The target is a YARHG domain-containing protein from unclassified Deltaproteobacteria, possibly just one domain of it.

Target sequence: MHATWVSLLVWVLLIPEYWVPAVPGREDLGDFRVGKWASAGEFPTLAECEQFRATTIGITSAQGALDAAARFNSGMCLDKEEAQKYLSR

Starting nanobody (both chains are numbered sequentially): EVQLVESGGGLVQAGGSLRLFCAASGFTDNNAVMAWLRQAPGKRREWVALISSSGVTLYADSVKDRFTISRDNAKNTVSLQMNSLKPEDTAIYFCAREKNGEISLWGQGTQVTVSS

A model of the two together, with the target as the first chain:
Amino acid sequence: MHATWVSLLVWVLLIPEYWVPAVPGREDLGDFRVGKWASAGEFPTLAECEQFRATTIGITSAQGALDAAARFNSGMCLDKEEAQKYLSR
Amino acid sequence: EVQLVESGGGLVQAGGSLRLFCAASGFTDNNAVMAWLRQAPGKRREWVALISSSGVTLYADSVKDRFTISRDNAKNTVSLQMNSLKPEDTAIYFCAREKNGEISLWGQGTQVTVSS
């Protein structure tokens, strides 16, 4: 079964699961990168994905949940094919 | 103008369950993120749960695995199933709707009181 021009594209909201030092062994530099990406949800449109991301940043920031706010602020909405490159490494 | 009316609050024993409802009235569409927030006596209002128009959810750590947010877009309602209630869950619970990426509050809230 295949989809035609009616999009079956799924937009994935990726957020950092954890951070690692940008230069292995040099934690003293304070530079970090995303060690692993995780999916925070799948959406039928890019607009809905970005709407959820923005809303989550806003409410978690306002409530002082700064780790969650940072994860969603660093997040990305990508179509499922592109997102898979990050989720598989 | 959209109005949100919360209901379903009450007094319940610790360990019990309660289901809250939020009805949206006025002009509305199904594209908004909806939320539950709560405010305990003497404390700041805190978020409890979010749900996107397509059903993606996020929960505050303090309620994760105990509370379930759901929505029925055909009825313009949002629900919060609350299980394994604790005295710390005692609060006024507010339903809120997103507009332009921001959460707003609507209505007076519904009181939930959990006794030990």

All structures and binding effects here are computed, not measured.

## Round 1: CDR2 and CDR3

Q: Is the nanobody replacement L58→V + G101→Y expected to enhance or reduce affinity?

A: It is expected to enhance it greatly, and becomes the current lead. G101 only grazes target A54 and T55, whereas tyrosine lies against target Q51 and A54. The shorter V58 keeps target F52 and F72 but gives up T56. The ring plausibly adds buried surface, though neither replacement is tested alone.

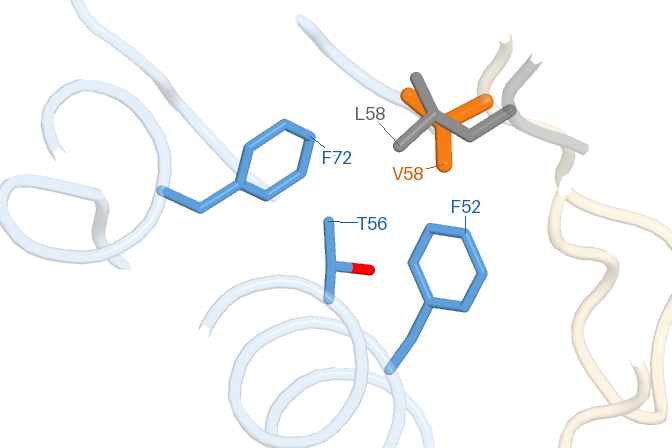
L58→V beside target F52, T56 and F72, with the old side chain gray, the new one orange and target residues blue. In every panel, a dashed line is a polar contact in that particular model; the discussion ignores those that don't recur across predictions.

## Round 2: CDR2

Q: What verdict would you give S52→K + S53→L for binding?

A: Very unfavourable; predicted binding drops sharply, with no reliable placement on the target. Both serines hydrogen-bond to target E48, and S52 also touches target F52. The longer side chains may crowd this spot, even though lysine complements glutamate's charge.

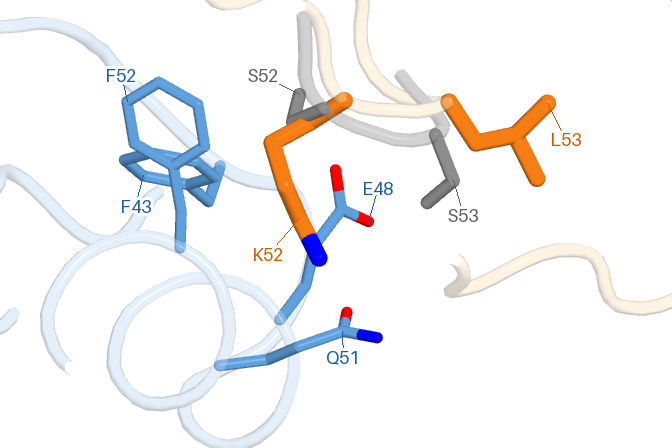
S52→K + S53→L laid onto the earlier pose, near target F43, E48, Q51 and F52.

## Round 3: CDR1 and CDR2

Q: Does V33→I + S54→L bring stronger binding than the current lead's?

A: No, modelled binding weakens greatly, and the pose becomes uncertain. V33 nestles against target Q51, F52 and T55. S54 touches target P44 and hydrogen-bonds to target E48 through both backbone and side chain. Leucine lacks the hydroxyl, but either replacement could be responsible.

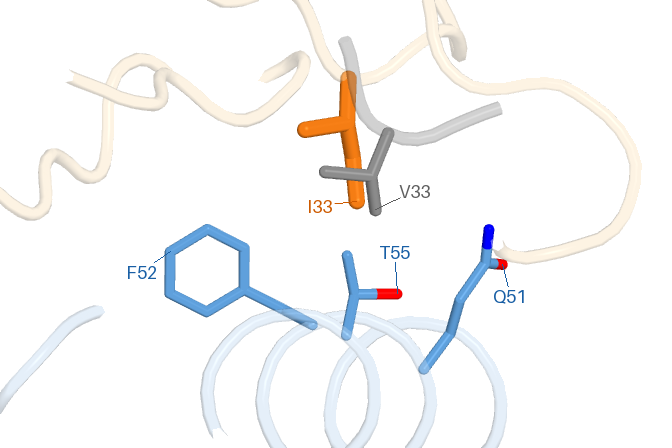
V33→I beside target Q51, F52 and T55.

## Round 4: CDR2

Q: Is V56→T expected to enhance or reduce affinity?

A: It is expected to reduce it severely, leaving no dependable pose. V56 sits at the aromatic patch around target F43. Threonine has nearly the same shape but trades a methyl for a hydroxyl, suggesting that this site needs a nonpolar surface.

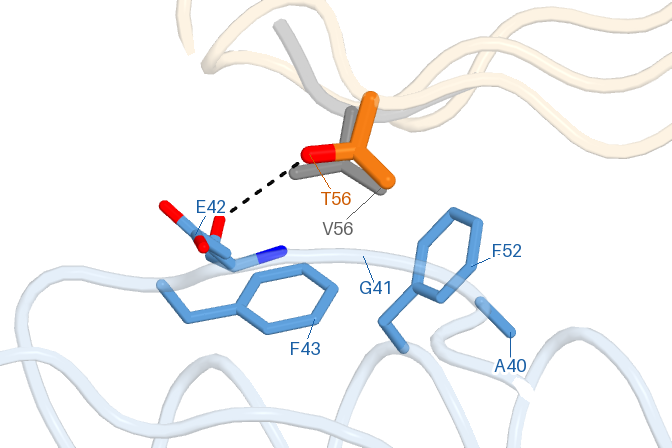
V56→T beside target A40, G41, E42, F43 and F52.

## Round 5: CDR1

Q: What is the binding verdict on A32→M + V33→A?

A: Very unfavourable; predicted binding falls far, and the complex is unresolved. A32 merely brushes target Q51. Methionine adds bulk there, while alanine removes the branches that reach target Q51, F52 and T55. Crowding or a cavity could be the cause.

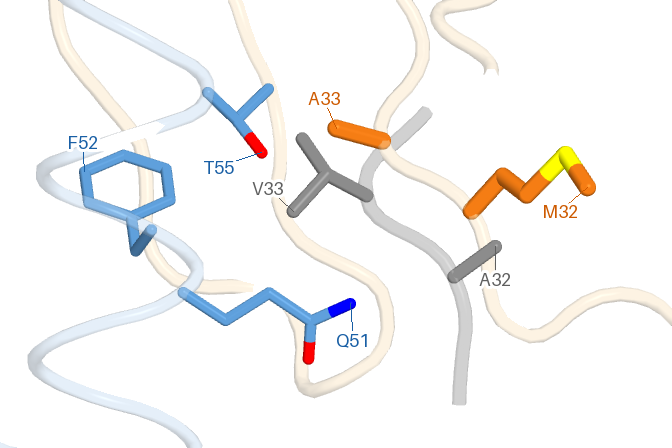
A32→M + V33→A beside target Q51, F52 and T55.

## Round 6: CDR2

Q: Does S54→R bind more strongly than the current lead?

A: No, computed binding is much weaker, with no trustworthy pose. Arginine could in principle pair with target E48, but the site beside target P44 seems to need serine's small size and short hydrogen bond. That would also fit the leucine in round 3.

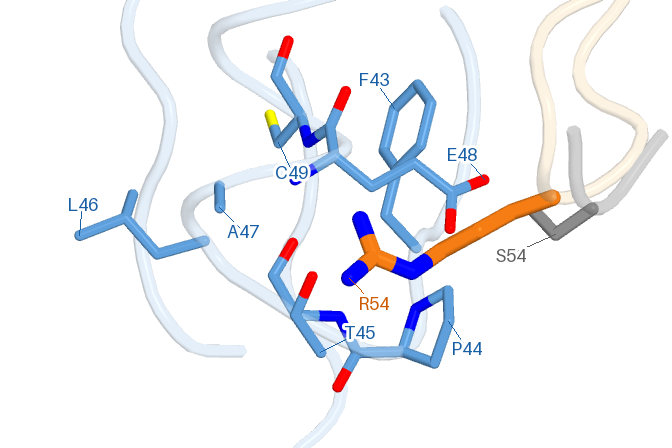
S54→R laid onto the earlier pose, near target F43, P44 and E48.

## Round 7: CDR1 and CDR2

Q: Should A32→Y + S54→L enhance or reduce affinity?

A: It is expected to reduce it sharply, and the pose is again uncertain. Losing the S54 hydroxyl at target E48 could be enough, so the effect of a ring at binder position 32 remains unknown.

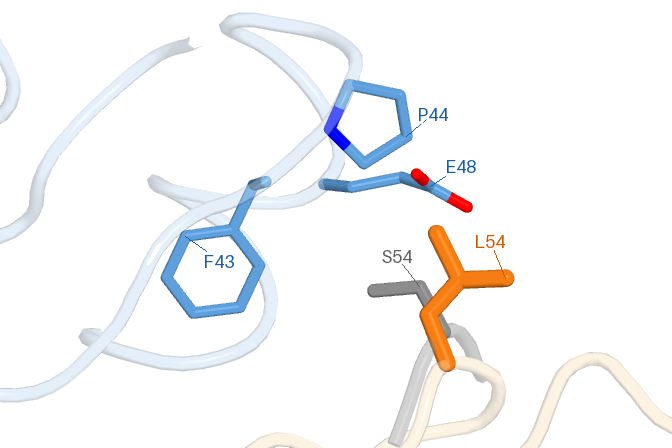
S54→L beside target F43, P44 and E48.

## Round 8: CDR2 and CDR3

Q: How would you judge L50→V + Y101→A for binding?

A: Unfavourable; predicted binding goes down. L50 spans target F52, T55, T56 and I59, while valine reaches only F52 and I59. A101 keeps target A54 but loses Q51, and framework L37 loses target I59. Less buried surface probably explains the decline.

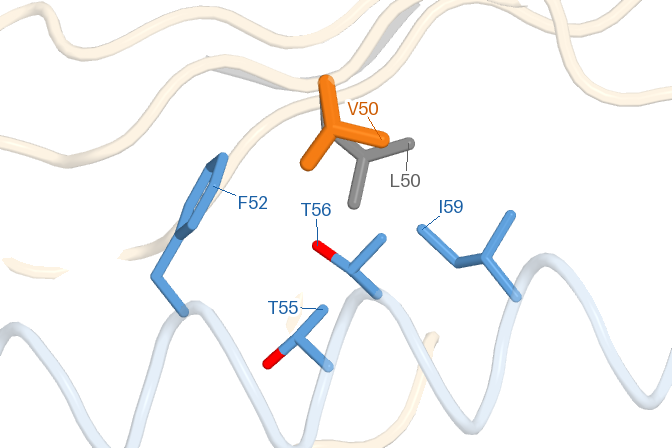
L50→V beside target F52, T55, T56 and I59.

## Round 9: CDR1 and CDR2

Q: Does V33→F + L50→Y strengthen binding over the current lead?

A: No, modelled binding weakens greatly, and no convincing complex emerges. V33 and L50 both already meet target F52 and T55, so two rings may overfill the space against that helix.

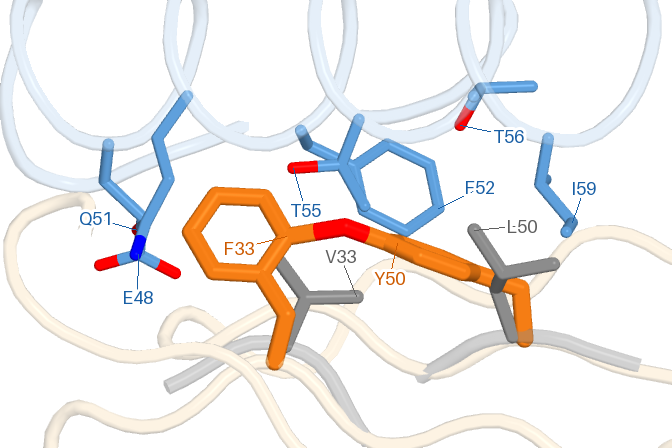
V33→F + L50→Y laid onto the earlier pose, near target Q51, F52, T55, T56 and I59.

## Round 10: CDR1 and CDR3

Q: Is N31→Y + E98→Y expected to enhance or reduce affinity?

A: It is expected to reduce it heavily, with the pose left in doubt. N31 hydrogen-bonds to target Q51 through its backbone. E98 bonds to the same glutamine and leans on target T55, an arrangement that a rigid ring may not reproduce.

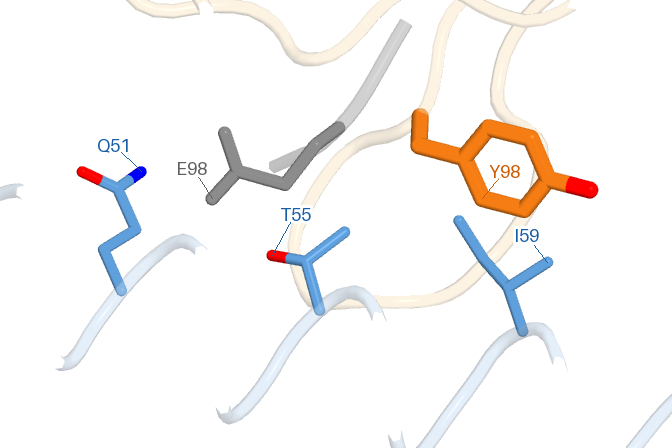
E98→Y beside target Q51, T55 and I59.

## Round 11: CDR1

Q: What is the binding verdict on N31→Y alone?

A: Very unfavourable; predicted binding drops steeply. The backbone bond to target Q51 survives, so the contacts do not explain the loss. This replacement could account for round 10 without E98→Y.

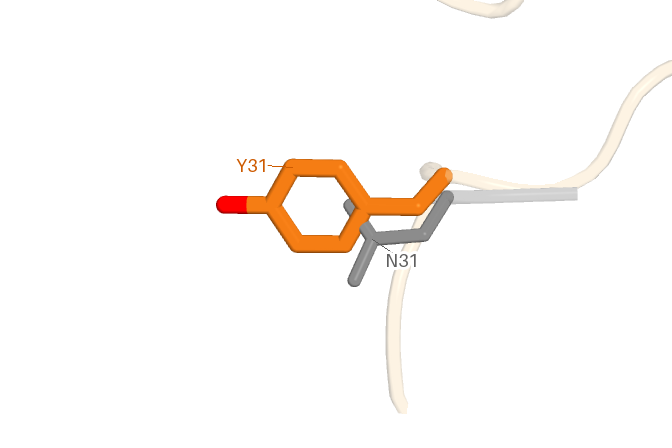
N31→Y, with no target residue close enough to be drawn.

## Round 12: CDR2

Q: Does T57→S bring stronger binding than the current lead's?

A: Yes, stronger binding is predicted, and this becomes the current lead. Both side chains only skim target A40 and F52. Elsewhere, binder L37, W47 and E98 lose close contact with target I59, Q63 and Q51, respectively. The contacts offer no clear reason for the gain.

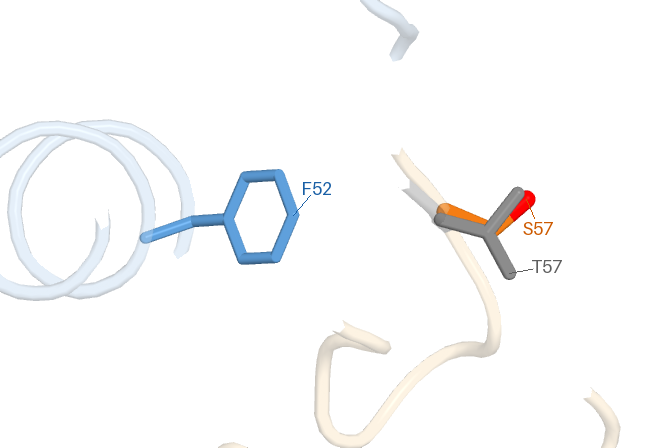
T57→S beside target F52.

## Round 13: CDR2 and CDR3

Q: Is S53→A + I103→V expected to enhance or reduce affinity?

A: It is expected to enhance it, and both replacements join the current lead. A53 gives up the hydrogen bond to target E48, V103 keeps hold of target I59, and binder S52 gains target F43. The S53 bond is thus dispensable here. Smaller side chains may let the loops settle better, but the credit cannot be divided.

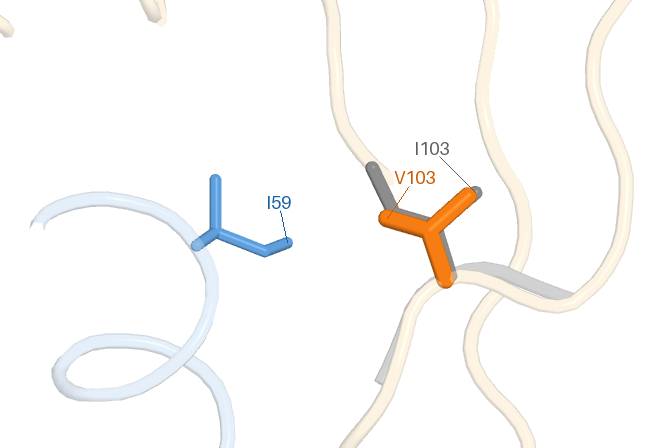
I103→V beside target I59.

## Round 14: CDR2 and CDR3

Q: What verdict would you give S52→Q + E98→H for binding?

A: Very unfavourable; computed binding plunges, and the nanobody has no settled position. S52 fits against target F43 and F52 while bonding to E48, and glutamine, like lysine earlier, may be too long. Histidine may also disrupt the E98 bond to target Q51.

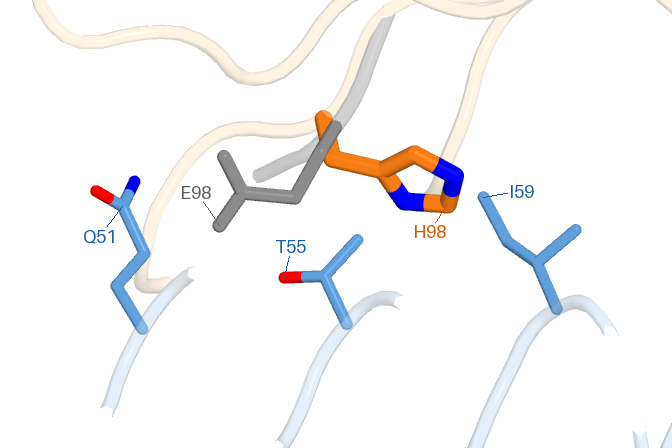
E98→H laid onto the earlier pose, near target Q51, T55 and I59.

## Round 15: CDR2

Q: Does I51→T bind more strongly than the current lead?

A: No; predicted binding roughly matches it, and I51 stays. Either residue has only glancing contact with target F52, which probably explains why polarity matters little here.

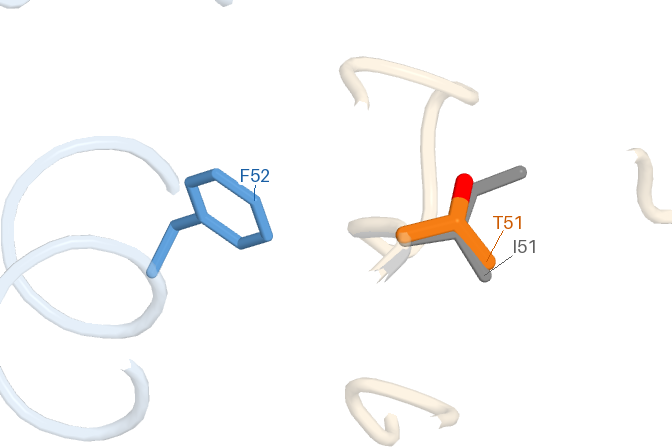
I51→T beside target F52.

## Round 16: CDR1 and CDR2

Q: Should V33→P + L50→S enhance or reduce affinity?

A: It is expected to reduce it drastically, with no credible pose. Proline constrains the backbone, and serine removes the hydrophobic bridge across target F52, T55, T56 and I59. Either could undo the fit against this helix.

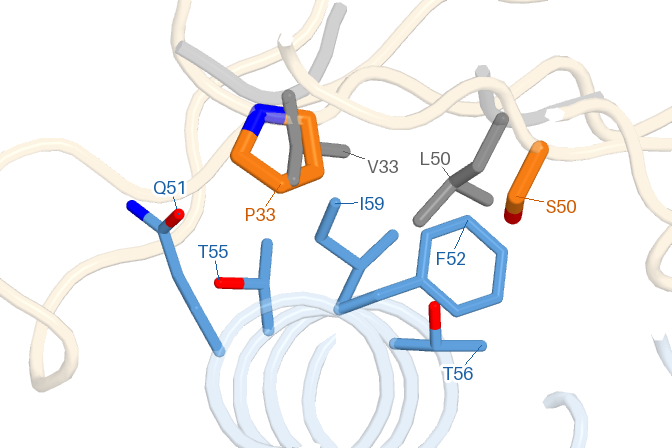
V33→P + L50→S beside target Q51, F52, T55, T56 and I59.

## Round 17: CDR2

Q: How would you judge V56→F + V58→F for binding?

A: Very unfavourable; predicted binding falls far. F56 keeps target G41 and F43, and F58 adds target T56 to F52 and F72. Binder W47 gains target I59 and Q63, while L50 loses target T55. The rings may shift the fit, but the contacts alone do not explain so large a drop.

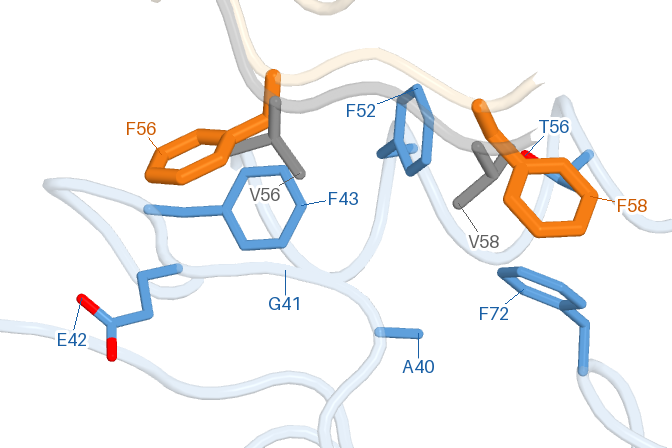
V56→F + V58→F beside target G41, F43, F52, T56 and F72.

## What this target wants

The best design overall is the round 13 lead, carrying S53→A + T57→S + L58→V + G101→Y + I103→V. It has a confidently modelled interface and is predicted to bind far better than the start.

Final sequence: EVQLVESGGGLVQAGGSLRLFCAASGFTDNNAVMAWLRQAPGKRREWVALISASGVSVYADSVKDRFTISRDNAKNTVSLQMNSLKPEDTAIYFCAREKNYEVSLWGQGTQVTVSS

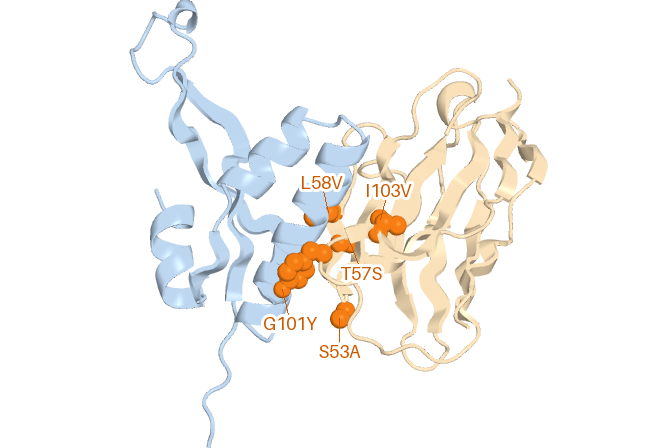
The final complex, with the target pale blue, the binder pale orange and side chains that differ from the start as orange spheres.

The predictions favour medium-sized aliphatic side chains around target F52: binder V33, L50 and V58, flanked by V56 at target F43 and V103 at target I59. They favour small hydroxyl side chains at binder 52 and 54 for target E48, while alanine suffices at 53 and serine is preferred at 57. Target Q51 is held by the binder's N31 backbone, E98 and the Y101 ring. Framework L37, R45 and W47, never varied, cover target T60 and Q63.

The clearest things to avoid on the binder, each tested alone, are threonine at 56, arginine at 54 and tyrosine at 31. Paired replacements also argue against resizing 33 or 50, lengthening 52, replacing E98, or putting rings at both 56 and 58. Overall, the predictions favour a close fit over added bulk or complementary charge.